User: I'm looking at a stretch of helical surface on FliT, a flagellar protein from Pseudoalteromonas, where greasy and aromatic side chains sit among charged ones. An antibody Fv covers it, with both heavy and light chains taking part. Here are the sequences, and I'll number each chain straight through from its first residue.
Target, FliT: MVDIDGLFVKLDDATKAIEQEEYGKAQEGIVAISELLHAIEQHQWVEHQEKMVRFEQAFRTLLTQVAQAKEQTKDQLGTFRRNTGKLKAYRANL
Starting antibody, heavy then light: VH: EVQLVQSGGGLVQPGRSLRLSCTASGFTFKIDYISWVRQAPGKGLEWVGFIFSKRRGGTTEYAASVKGRFTISRDDSKSIAYLQMNSLKTEDTAVYYCTRTDLVIAYWGQGTLVTVSS VL: DVVMTQSPLSLPVTPGEPASISCRSSQSLLKSDDVPSVDWYLQKPGQSPQLLIYLTVARFSGVPDRFSGSGSGTDFTLKISRVEAEDVGVYYCMQLIELPRLTFGPGTKVDIK

In silico complex, binder last:
């Protein structure tokens, strides 16, 4: 039986990981949350329906933040590769 | 592969009823929930309603424009969702789509035309 | 009730040039600590809507790099860096205001000049 309040704790932990730029931890948290959601039993869904709808809204917020961070990381990585190429050319001239 | 195949529809007179079907394959129907979206000729997309999986209590919700006239149901053994449309009005004329509603809403049925005309 | 608006409603384009479509939510029914997001769809003539962008910024599988999404709060943008002839159709933004309710913008019709 899945701990419904524990889902919210995991969501908070993943959100904090995003804020601390620990994106690997956030991704691991998302996978764990996904697995727990699939493990929730029918009677738990029925008993906690309103709470679970609110959880899913908050989970979508987390996924949005991860997607935005992932796009920012891709931009930073592209900038890094360009700058690394310029550094190599500069050193070769020394 | 995820597929949603629709059937039903056609031309009906105002006040009559129609039932649309949406058959799912390629995913576990018992977990996912289904939304219905319609598009009047030359108009935009309008949400009609949804149904949770039976695992989630089978709860439905409807847009105000159809509440009390339309009923969404599902048969998980057949992987089919239904839209029962009663007391049809001319303003219900539209192409009706079903879509799998999860965190990535990417899979839509092919659309079913319903024409309500005298 | 939340109203989604789009600007422009009609967008004539020349192939090879950039295009930009704006989407605005009139208000958020989400709690204050939620981060609103939008999904973008293209509906080509005679077809079902196809997903382009979800969660404001994420390209769906098979969507070309020329499509990008951005925005936050109530204001969102879809950009096409170089419009191609196959990009004609109607573009819709959509928001999941109260899961699983779907709220669509009025659409932006993109045509070749």
What does each chain cover, and how far can we trust the answers?

Expert: The heavy chain's CDR-H2 sits over target Trp45, Gln49 and Val53. Its Arg55 hydrogen-bonds to the backbone of target His38 and Ile40, and its Arg56 pairs with target Glu56. Heavy Leu103, in CDR-H3, rests on target Phe59. The light chain covers the neighbouring stretch: Asp39 in CDR-L1 pairs with target Arg60, Leu55 in CDR-L2 lies against target Leu63 and Thr64, and Leu99 in CDR-L3 meets target Glu56 and Gln57. As for trust, both the structures and the changes in binding are computed by a model that judges predicted interfaces; nothing here is measured.

User: The first step joins two light-chain substitutions in CDR-L1, D33N/V35K. Asp33 only grazes target Thr61, while Val35 packs against target Thr61 and Gln65 and gives Thr61 a backbone hydrogen bond. Is this variant worse at binding the target than the starting design?

Expert: No, it is predicted to be better, and it becomes the current lead with both substitutions. Lys35 keeps the backbone bond and the packing on target Thr61 but loses Gln65, and Asn33 has no steady contact. The contacts don't explain the gain, and the two changes can't be separated.

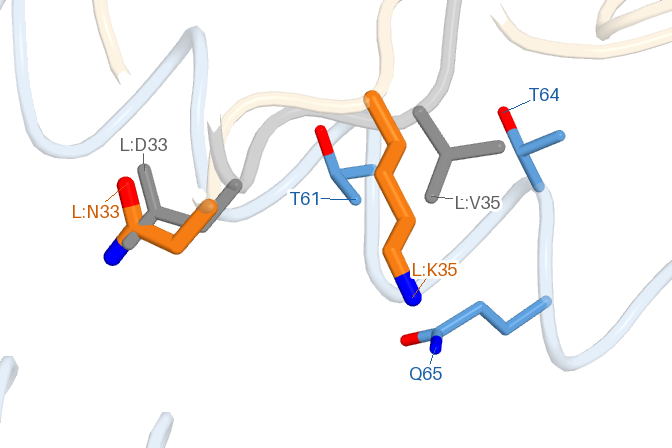
Light V35K and D33N near target Thr61, Thr64 and Gln65, with old side chains gray, new ones orange and target residues blue. The close-ups each come from a single predicted structure, whose polar contacts are dashed; only those that persist from model to model count as bonds in the text.

User: Next, heavy V104Q in CDR-H3 with light K31Y in CDR-L1. Val104 has no steady contact with the target, and Lys31 just brushes target Arg54 and Gln57. Does the pair confer improved recognition?

Expert: No; recognition is predicted to worsen sharply, so the current lead stands. The model finds no dependable arrangement for the complex, which leaves no new contacts to interpret. Neither old residue held much, so the contacts don't show why the drop is so large or which substitution causes it.

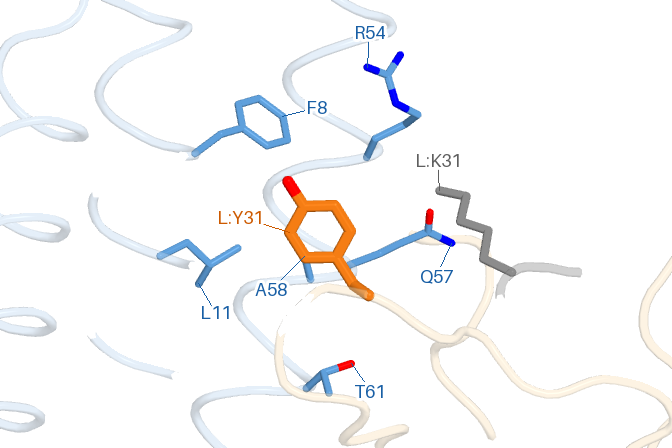
Light K31Y modelled onto the earlier design's pose, near target Phe8, Leu11, Arg54, Gln57, Ala58 and Thr61.

User: Now a single substitution, light L99Y in CDR-L3. In the current lead, Leu99 packs on target Glu56. What is its impact on binding strength?

Expert: Predicted binding strength increases, and L99Y joins the current lead. Tyr99 packs on target Gln57 as well as Glu56. Elsewhere, the backbone of heavy Arg56 gains a hydrogen bond to target Gln49. A likely reason is that the larger, partly polar tyrosine suits these two polar neighbours better than leucine does.

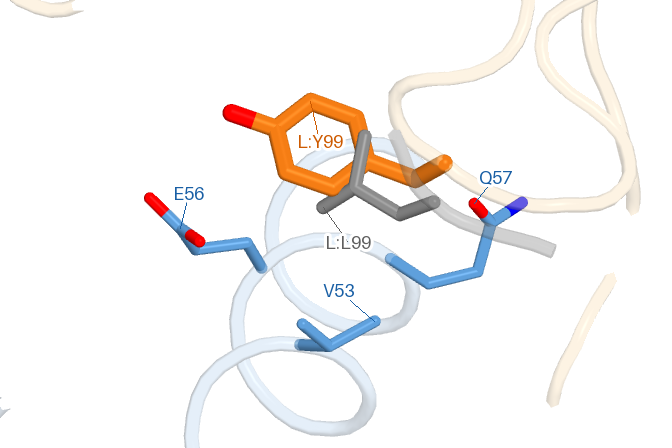
Light L99Y near target Val53, Glu56 and Gln57.

User: Moving to the heavy chain, R55L in CDR-H2 comes with I105V in CDR-H3. The Arg55 side chain hydrogen-bonds to the backbone of target Ile40, and Ile105 has no steady contact. Is this variant worse than the current lead?

Expert: Yes, it is predicted to be far worse, and the current lead is kept. Leu55 merely skims target Ile40, Glu41, Gln42 and Trp45, and Val105 is as remote as the isoleucine was. The backbone bond from heavy Arg56 to target Gln49 disappears too. Leucine's side chain cannot hydrogen-bond, which probably contributes, though I105V was not tested apart from it.

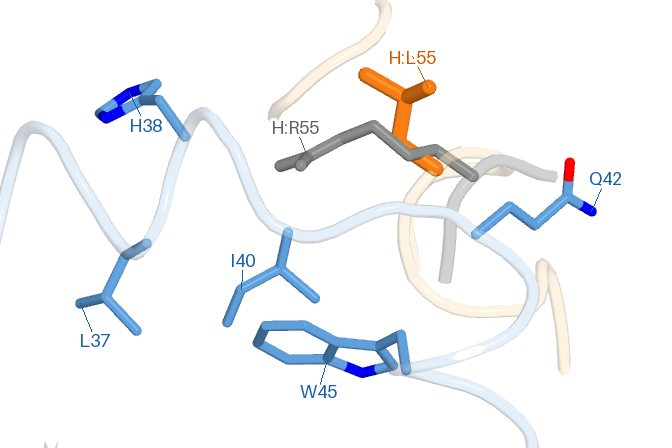
Heavy R55L near target Leu37, His38, Ile40, Gln42 and Trp45.

User: What about heavy I31N alone? Ile31 is in CDR-H1 and makes no steady contact. Does it improve recognition of the target?

Expert: No, recognition is predicted to worsen, so Ile31 stays in the current lead. Asn31 has no steady contact either. Since neither residue reaches the target, the contacts offer no explanation.

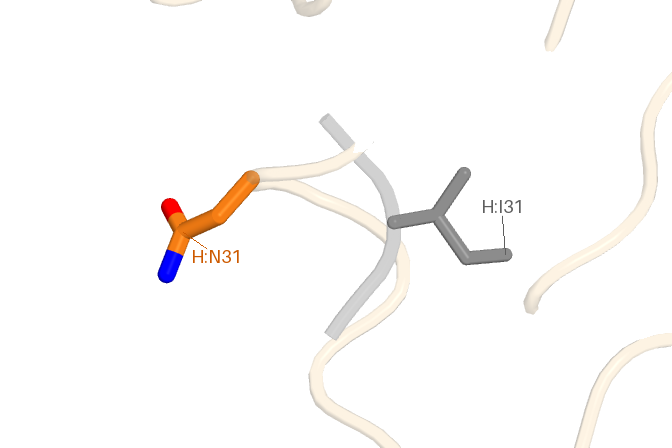
Heavy I31N, with the old binder laid onto the new pose and no target residue close enough to draw.

User: The next step changes four residues: heavy R56H and L103M, with light K35N and S37E. Arg56 packs on target Trp45, forms a salt bridge with target Glu56 and bonds through its backbone to target Gln49. Leu103 packs on target Phe59, Leu63 and Tyr90, with a backbone bond to Arg60. On the light chain, Lys35 packs on target Thr61, while Ser37 hydrogen-bonds to target Arg60 and packs on Thr64. What happens to binding strength?

Expert: It is predicted to fall a long way, and none of the four is carried forward. The model cannot place this variant reliably, so its new contacts are unknown. Four contacting residues change at once, and the blame can't be divided among them.

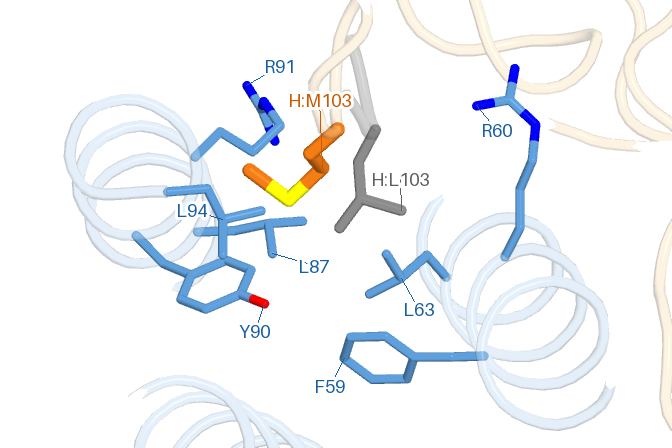
Heavy L103M modelled onto the earlier design's pose, near target Phe59, Arg60, Leu63, Leu87, Tyr90, Arg91 and Leu94.

User: Another set of four: heavy D102Q with light D34R, L55V and A58W. Heavy Asp102 grazes target Arg60 and Arg91, and light Asp34 grazes target Thr61. Light Leu55 is the main contact, packing on target Arg60, Leu63 and Thr64; light Ala58 has none that lasts. Is the variant worse than the current lead?

Expert: Yes, far worse by prediction, and the current lead is unchanged. Again there is no trustworthy placement from which to read new contacts. Valine is shorter than leucine and may fill the space by target Leu63 less well, but with three other changes present that is only a possibility.

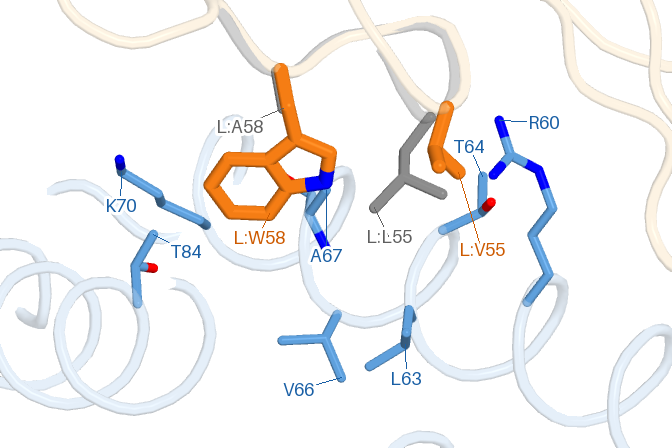
Light L55V and A58W modelled onto the earlier design's pose, near target Arg60, Leu63, Thr64, Val66, Ala67, Lys70 and Thr84.

User: Heavy I31N returns here, now with heavy T101S and light L29V and D34I. Of the four old residues, only light Asp34 comes near the target, brushing Thr61. Does the combination confer improved recognition?

Expert: Yes, recognition is predicted to improve, and all four substitutions enter the current lead. Light Ile34 now packs on target Gln57 and Ala58, and heavy Arg55 gains a hydrogen bond to the backbone of target His38. Heavy Asn31 only skims target Leu94, while heavy Ser101 and light Val29 stay clear of the target. A nonpolar side chain plausibly suits Ala58 better than an acid does, but no variant isolates D34I. I31N was unfavorable alone, so it is not an obvious source of the gain.

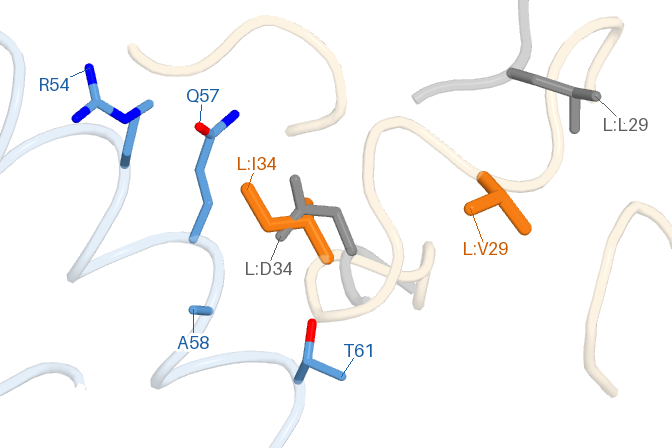
Light D34I and L29V near target Arg54, Gln57, Ala58 and Thr61.

User: Back to light Leu55 in CDR-L2, which still packs on target Arg60, Leu63 and Thr64. What does L55Y do to binding strength by itself?

Expert: Predicted binding strength decreases, so Leu55 remains. Tyr55 packs on target Leu63, Thr64 and Ala67 but no longer on Arg60. Light Ser37 picks up a hydrogen bond to target Thr64, which does not make up the difference. The likely reason is size: the bulkier ring appears to fit this spot less well than leucine.

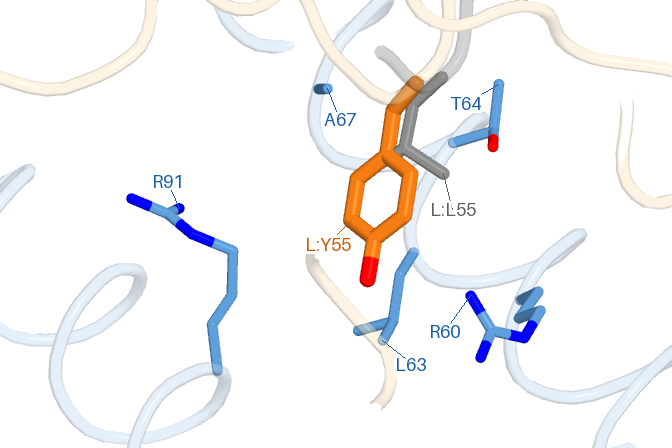
Light L55Y near target Arg60, Leu63, Thr64, Ala67 and Arg91.

User: Heavy F29D is also a single substitution. Phe29 lies in CDR-H1, without steady contact. Is the variant worse than the current lead?

Expert: No, it is predicted to be better, and F29D is carried forward. Asp29 does not touch the target either. The changes appear elsewhere: heavy Leu103 now packs on target Glu56, light Asn33 packs on target Ala58, and the backbone of light Ser37 bonds to target Arg60. How a change at position 29 would bring these about is not clear from the contacts.

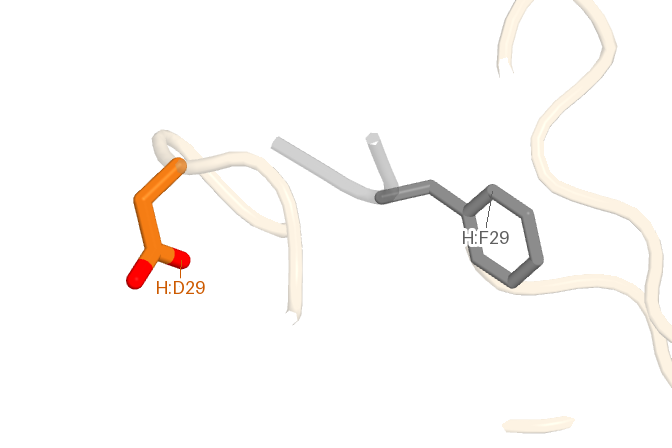
Heavy F29D, with the old binder laid onto the new pose and no target residue close enough to draw.

User: Now heavy L103D with light I34M. Leu103 packs on target Glu56 and Phe59 and makes a backbone bond to Arg60; Ile34 packs on target Arg54, Gln57 and Ala58. Does this pair improve recognition?

Expert: No, recognition is predicted to worsen greatly, and the current lead stands. The binder shifts on the target. Heavy Asp103 is left grazing Arg60, and light Met34 has only light touches on target Arg54, Gln57 and Thr61. The backbone bonds from heavy Arg56 to Gln49 and from light Ser37 to Arg60 are lost as well. A charged aspartate is probably a poor partner for target Phe59, though the methionine may share the blame.

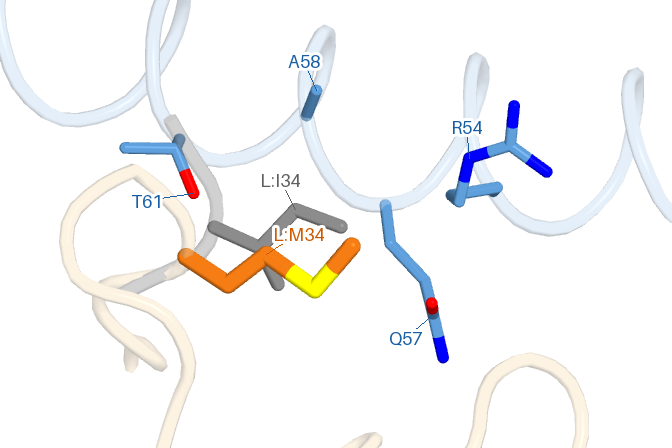
Light I34M near target Arg54, Gln57, Ala58 and Thr61.

User: Four more together: heavy I34T, with light V29L, K31D and E98Q. Light Lys31 sits close to target Arg54, like charge near like, and light Glu98 brushes target Gln57. Heavy Ile34 and light Val29 are out of contact. What is the impact on binding strength?

Expert: Predicted binding strength is essentially unaffected, so the current lead is retained without these changes. Light Asp31 forms a salt bridge with target Arg54, as opposite charges can, and heavy Asn31 gains a hydrogen bond to the backbone of target Leu37. Against that, light Asn33 no longer packs on Ala58, and the backbone bond from light Ser37 to Arg60 is gone. Gains and losses may offset each other, but the four effects can't be told apart.

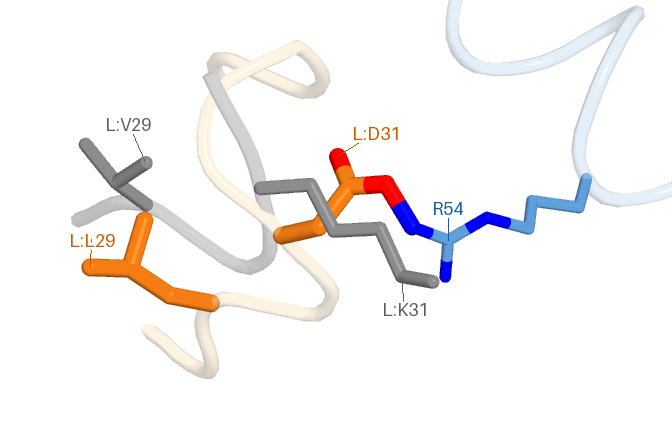
Light K31D and V29L near target Arg54.

User: The next step takes heavy R55K and L103G with light Y99L and P100W. Heavy Arg55 packs on target Trp45, and heavy Leu103 has the contacts you described. Light Tyr99 packs on target Val53, Glu56 and Gln57 and hydrogen-bonds to Glu56; light Pro100 packs on Val53. Is it worse than the current lead?

Expert: Yes, it is predicted to be worse, and nothing changes in the current lead. Heavy Lys55 still packs on Trp45 and hydrogen-bonds to the backbone of Ile40. Heavy Gly103, however, merely brushes target Arg60, Arg91 and Leu94. Light Leu99 keeps the packing but not the bond to Glu56, and light Trp100 has no steady contact. Glycine has no side chain to pack on Phe59, a likely part of the loss, though not an isolated one.

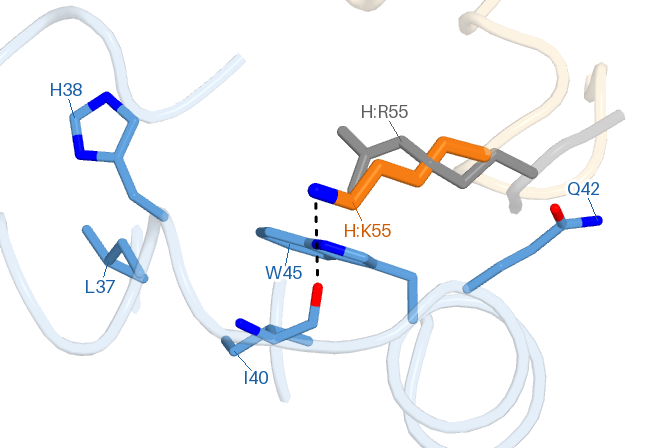
Heavy R55K near target Leu37, His38, Ile40, Gln42 and Trp45.

User: Light Asp39, in CDR-L1, forms a salt bridge with target Arg60. Does D39R, made alone, confer improved recognition?

Expert: No, recognition is predicted to worsen severely, and Asp39 is kept. The model gives no dependable pose for the variant. The inference is simple: arginine replaces an attractive charge pair with two positive charges facing each other.

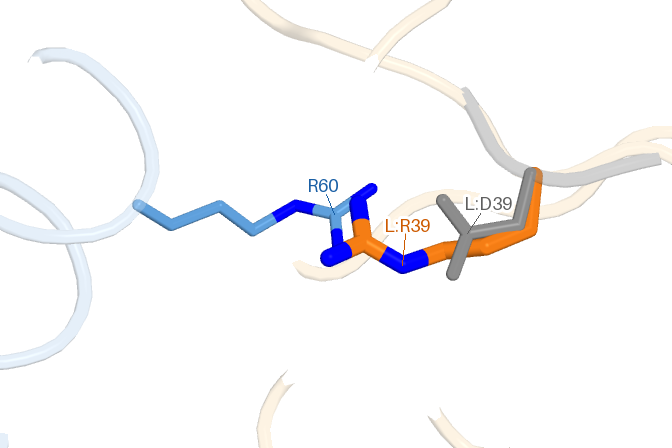
Light D39R modelled onto the earlier design's pose, near target Arg60.

User: The mirror-image case is heavy R56E, again alone. Arg56 has its salt bridge to target Glu56, its packing on Trp45 and its backbone bond to Gln49. What is the impact on binding strength?

Expert: Binding strength is predicted to drop steeply, and Arg56 stays. Here too the pose is unreliable, so new contacts can't be read. Glutamate would bring a second negative charge up to target Glu56, which probably explains much of the fall.

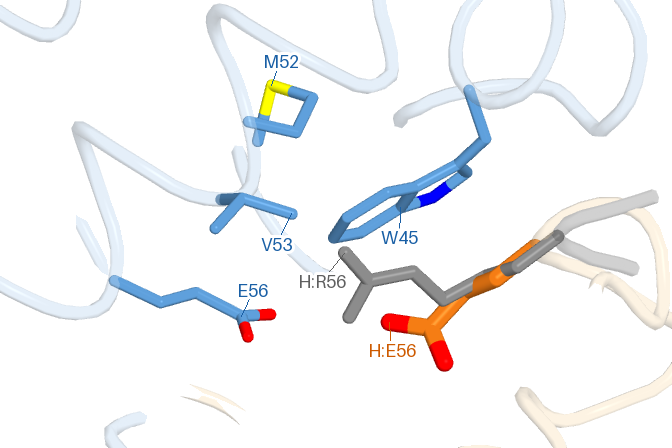
Heavy R56E near target Trp45, Met52, Val53 and Glu56.

User: Then a neutral residue there: heavy R56N, joined by light S37I. Ser37 hydrogen-bonds to target Arg60 and Thr64, packs on Thr64, and bonds to Arg60 through its backbone as well. Is this variant worse than the current lead?

Expert: Yes, far worse by prediction, and the current lead holds. No credible pose emerges. Asparagine has no charge to pair with Glu56, and isoleucine's side chain cannot hydrogen-bond as serine's does. Either loss could matter, and the step doesn't say which weighs more.

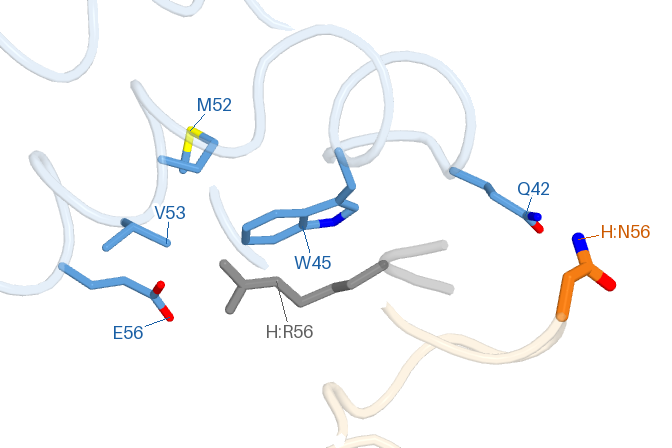
Heavy R56N modelled onto the earlier design's pose, near target Gln42, Trp45, Met52, Val53 and Glu56.

User: Next come heavy R55Y and light S37A, Y99R and P100V, at four positions whose contacts we've covered. Does the set improve recognition?

Expert: No, recognition is predicted to worsen markedly, so the set is dropped. Heavy Tyr55 actually does well on paper, packing on target Gln42 and Trp45 and hydrogen-bonding to the backbone of Ile40. The light chain loses more: Ala37 keeps only its packing on Thr64, Arg99 just skims target Gln49, Val53 and Gln57, and Val100 has no steady contact. The weakened light-chain contacts are the likelier cause, with no single change identified.

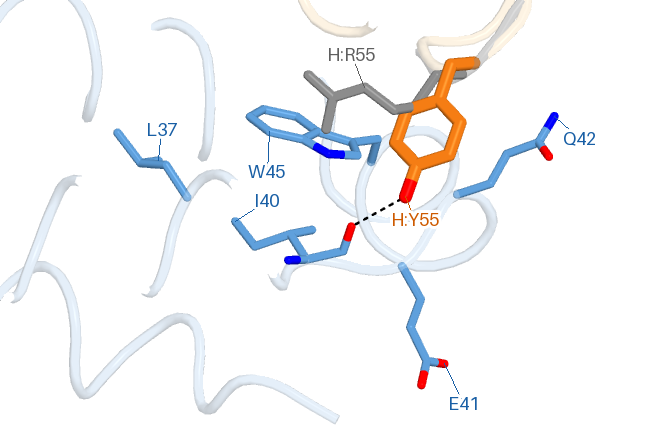
Heavy R55Y near target Leu37, Ile40, Glu41, Gln42 and Trp45.

User: And heavy R56V with light L30N, V38I and I97Y? Light Leu30 grazes target Gln57, light Val38 grazes Arg60, and light Ile97 gives Gln57 a backbone hydrogen bond. Arg56 is as before. What happens to binding strength?

Expert: It is predicted to decrease drastically, and the current lead is untouched. The complex has no reliable pose. Valine cannot form the salt bridge to target Glu56, a probable contributor alongside three changes that weren't tested separately.

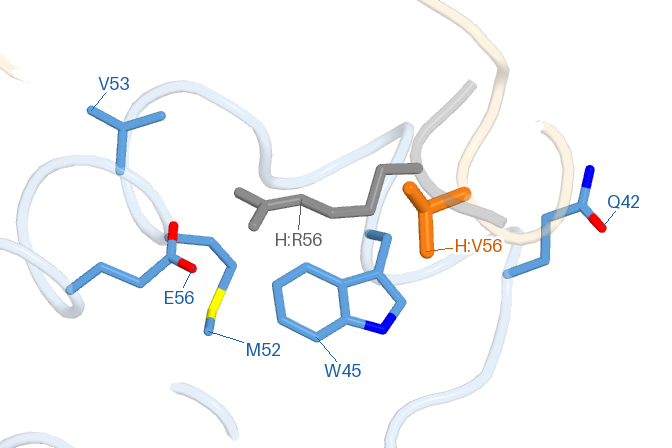
Heavy R56V modelled onto the earlier design's pose, near target Gln42, Trp45, Met52, Val53 and Glu56.

User: So which design comes out on top?

Expert: The one that took in heavy F29D. It carries heavy F29D, I31N and T101S, and light L29V, D33N, D34I, V35K and L99Y. It is predicted to bind far better than the starting design, with a confidently modelled interface, though whether it binds in reality is unknown.
Best design, heavy then light: VH: EVQLVQSGGGLVQPGRSLRLSCTASGFTDKNDYISWVRQAPGKGLEWVGFIFSKRRGGTTEYAASVKGRFTISRDDSKSIAYLQMNSLKTEDTAVYYCTRSDLVIAYWGQGTLVTVSS VL: DVVMTQSPLSLPVTPGEPASISCRSSQSVLKSNIKPSVDWYLQKPGQSPQLLIYLTVARFSGVPDRFSGSGSGTDFTLKISRVEAEDVGVYYCMQLIEYPRLTFGPGTKVDIK

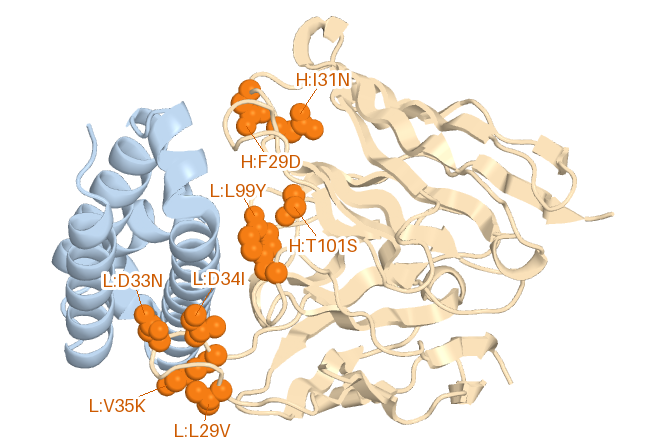
The whole final complex, with the target pale blue, the binder pale orange and the side chains that differ from the start shown as orange spheres.

User: What, then, does this target want from a binder?

Expert: Above all, the predictions favor matched charges at two places. Heavy position 56 wants arginine facing target Glu56: glutamate alone is very damaging, and every step with histidine, asparagine or valine there also falls far. Light position 39 wants an acid facing target Arg60, and arginine there is just as harmful.

Between those anchors, fit matters. Light position 55 favors leucine against target Leu63 and Thr64; tyrosine alone is worse, and valine appears only in a failed combination. Light position 99 favors tyrosine beside target Glu56 and Gln57, an advantage over leucine seen in isolation. Heavy position 103 seems to want leucine on target Phe59, since methionine, aspartate and glycine all appear in losing sets, but never alone. With the same caution, light position 37 looks best as a small, hydrogen-bonding serine, light position 34 as isoleucine near Ala58, and heavy position 55 as arginine near Trp45 and the backbone around Ile40.

What to avoid is a like charge placed against Glu56 or Arg60, or the loss of several contacts at once. A new contact is no guarantee either: light Asp31 gains a salt bridge to Arg54 within a set that brings no overall gain. And residues that never touch the target still count, as heavy position 29 shows, for reasons the contacts leave open.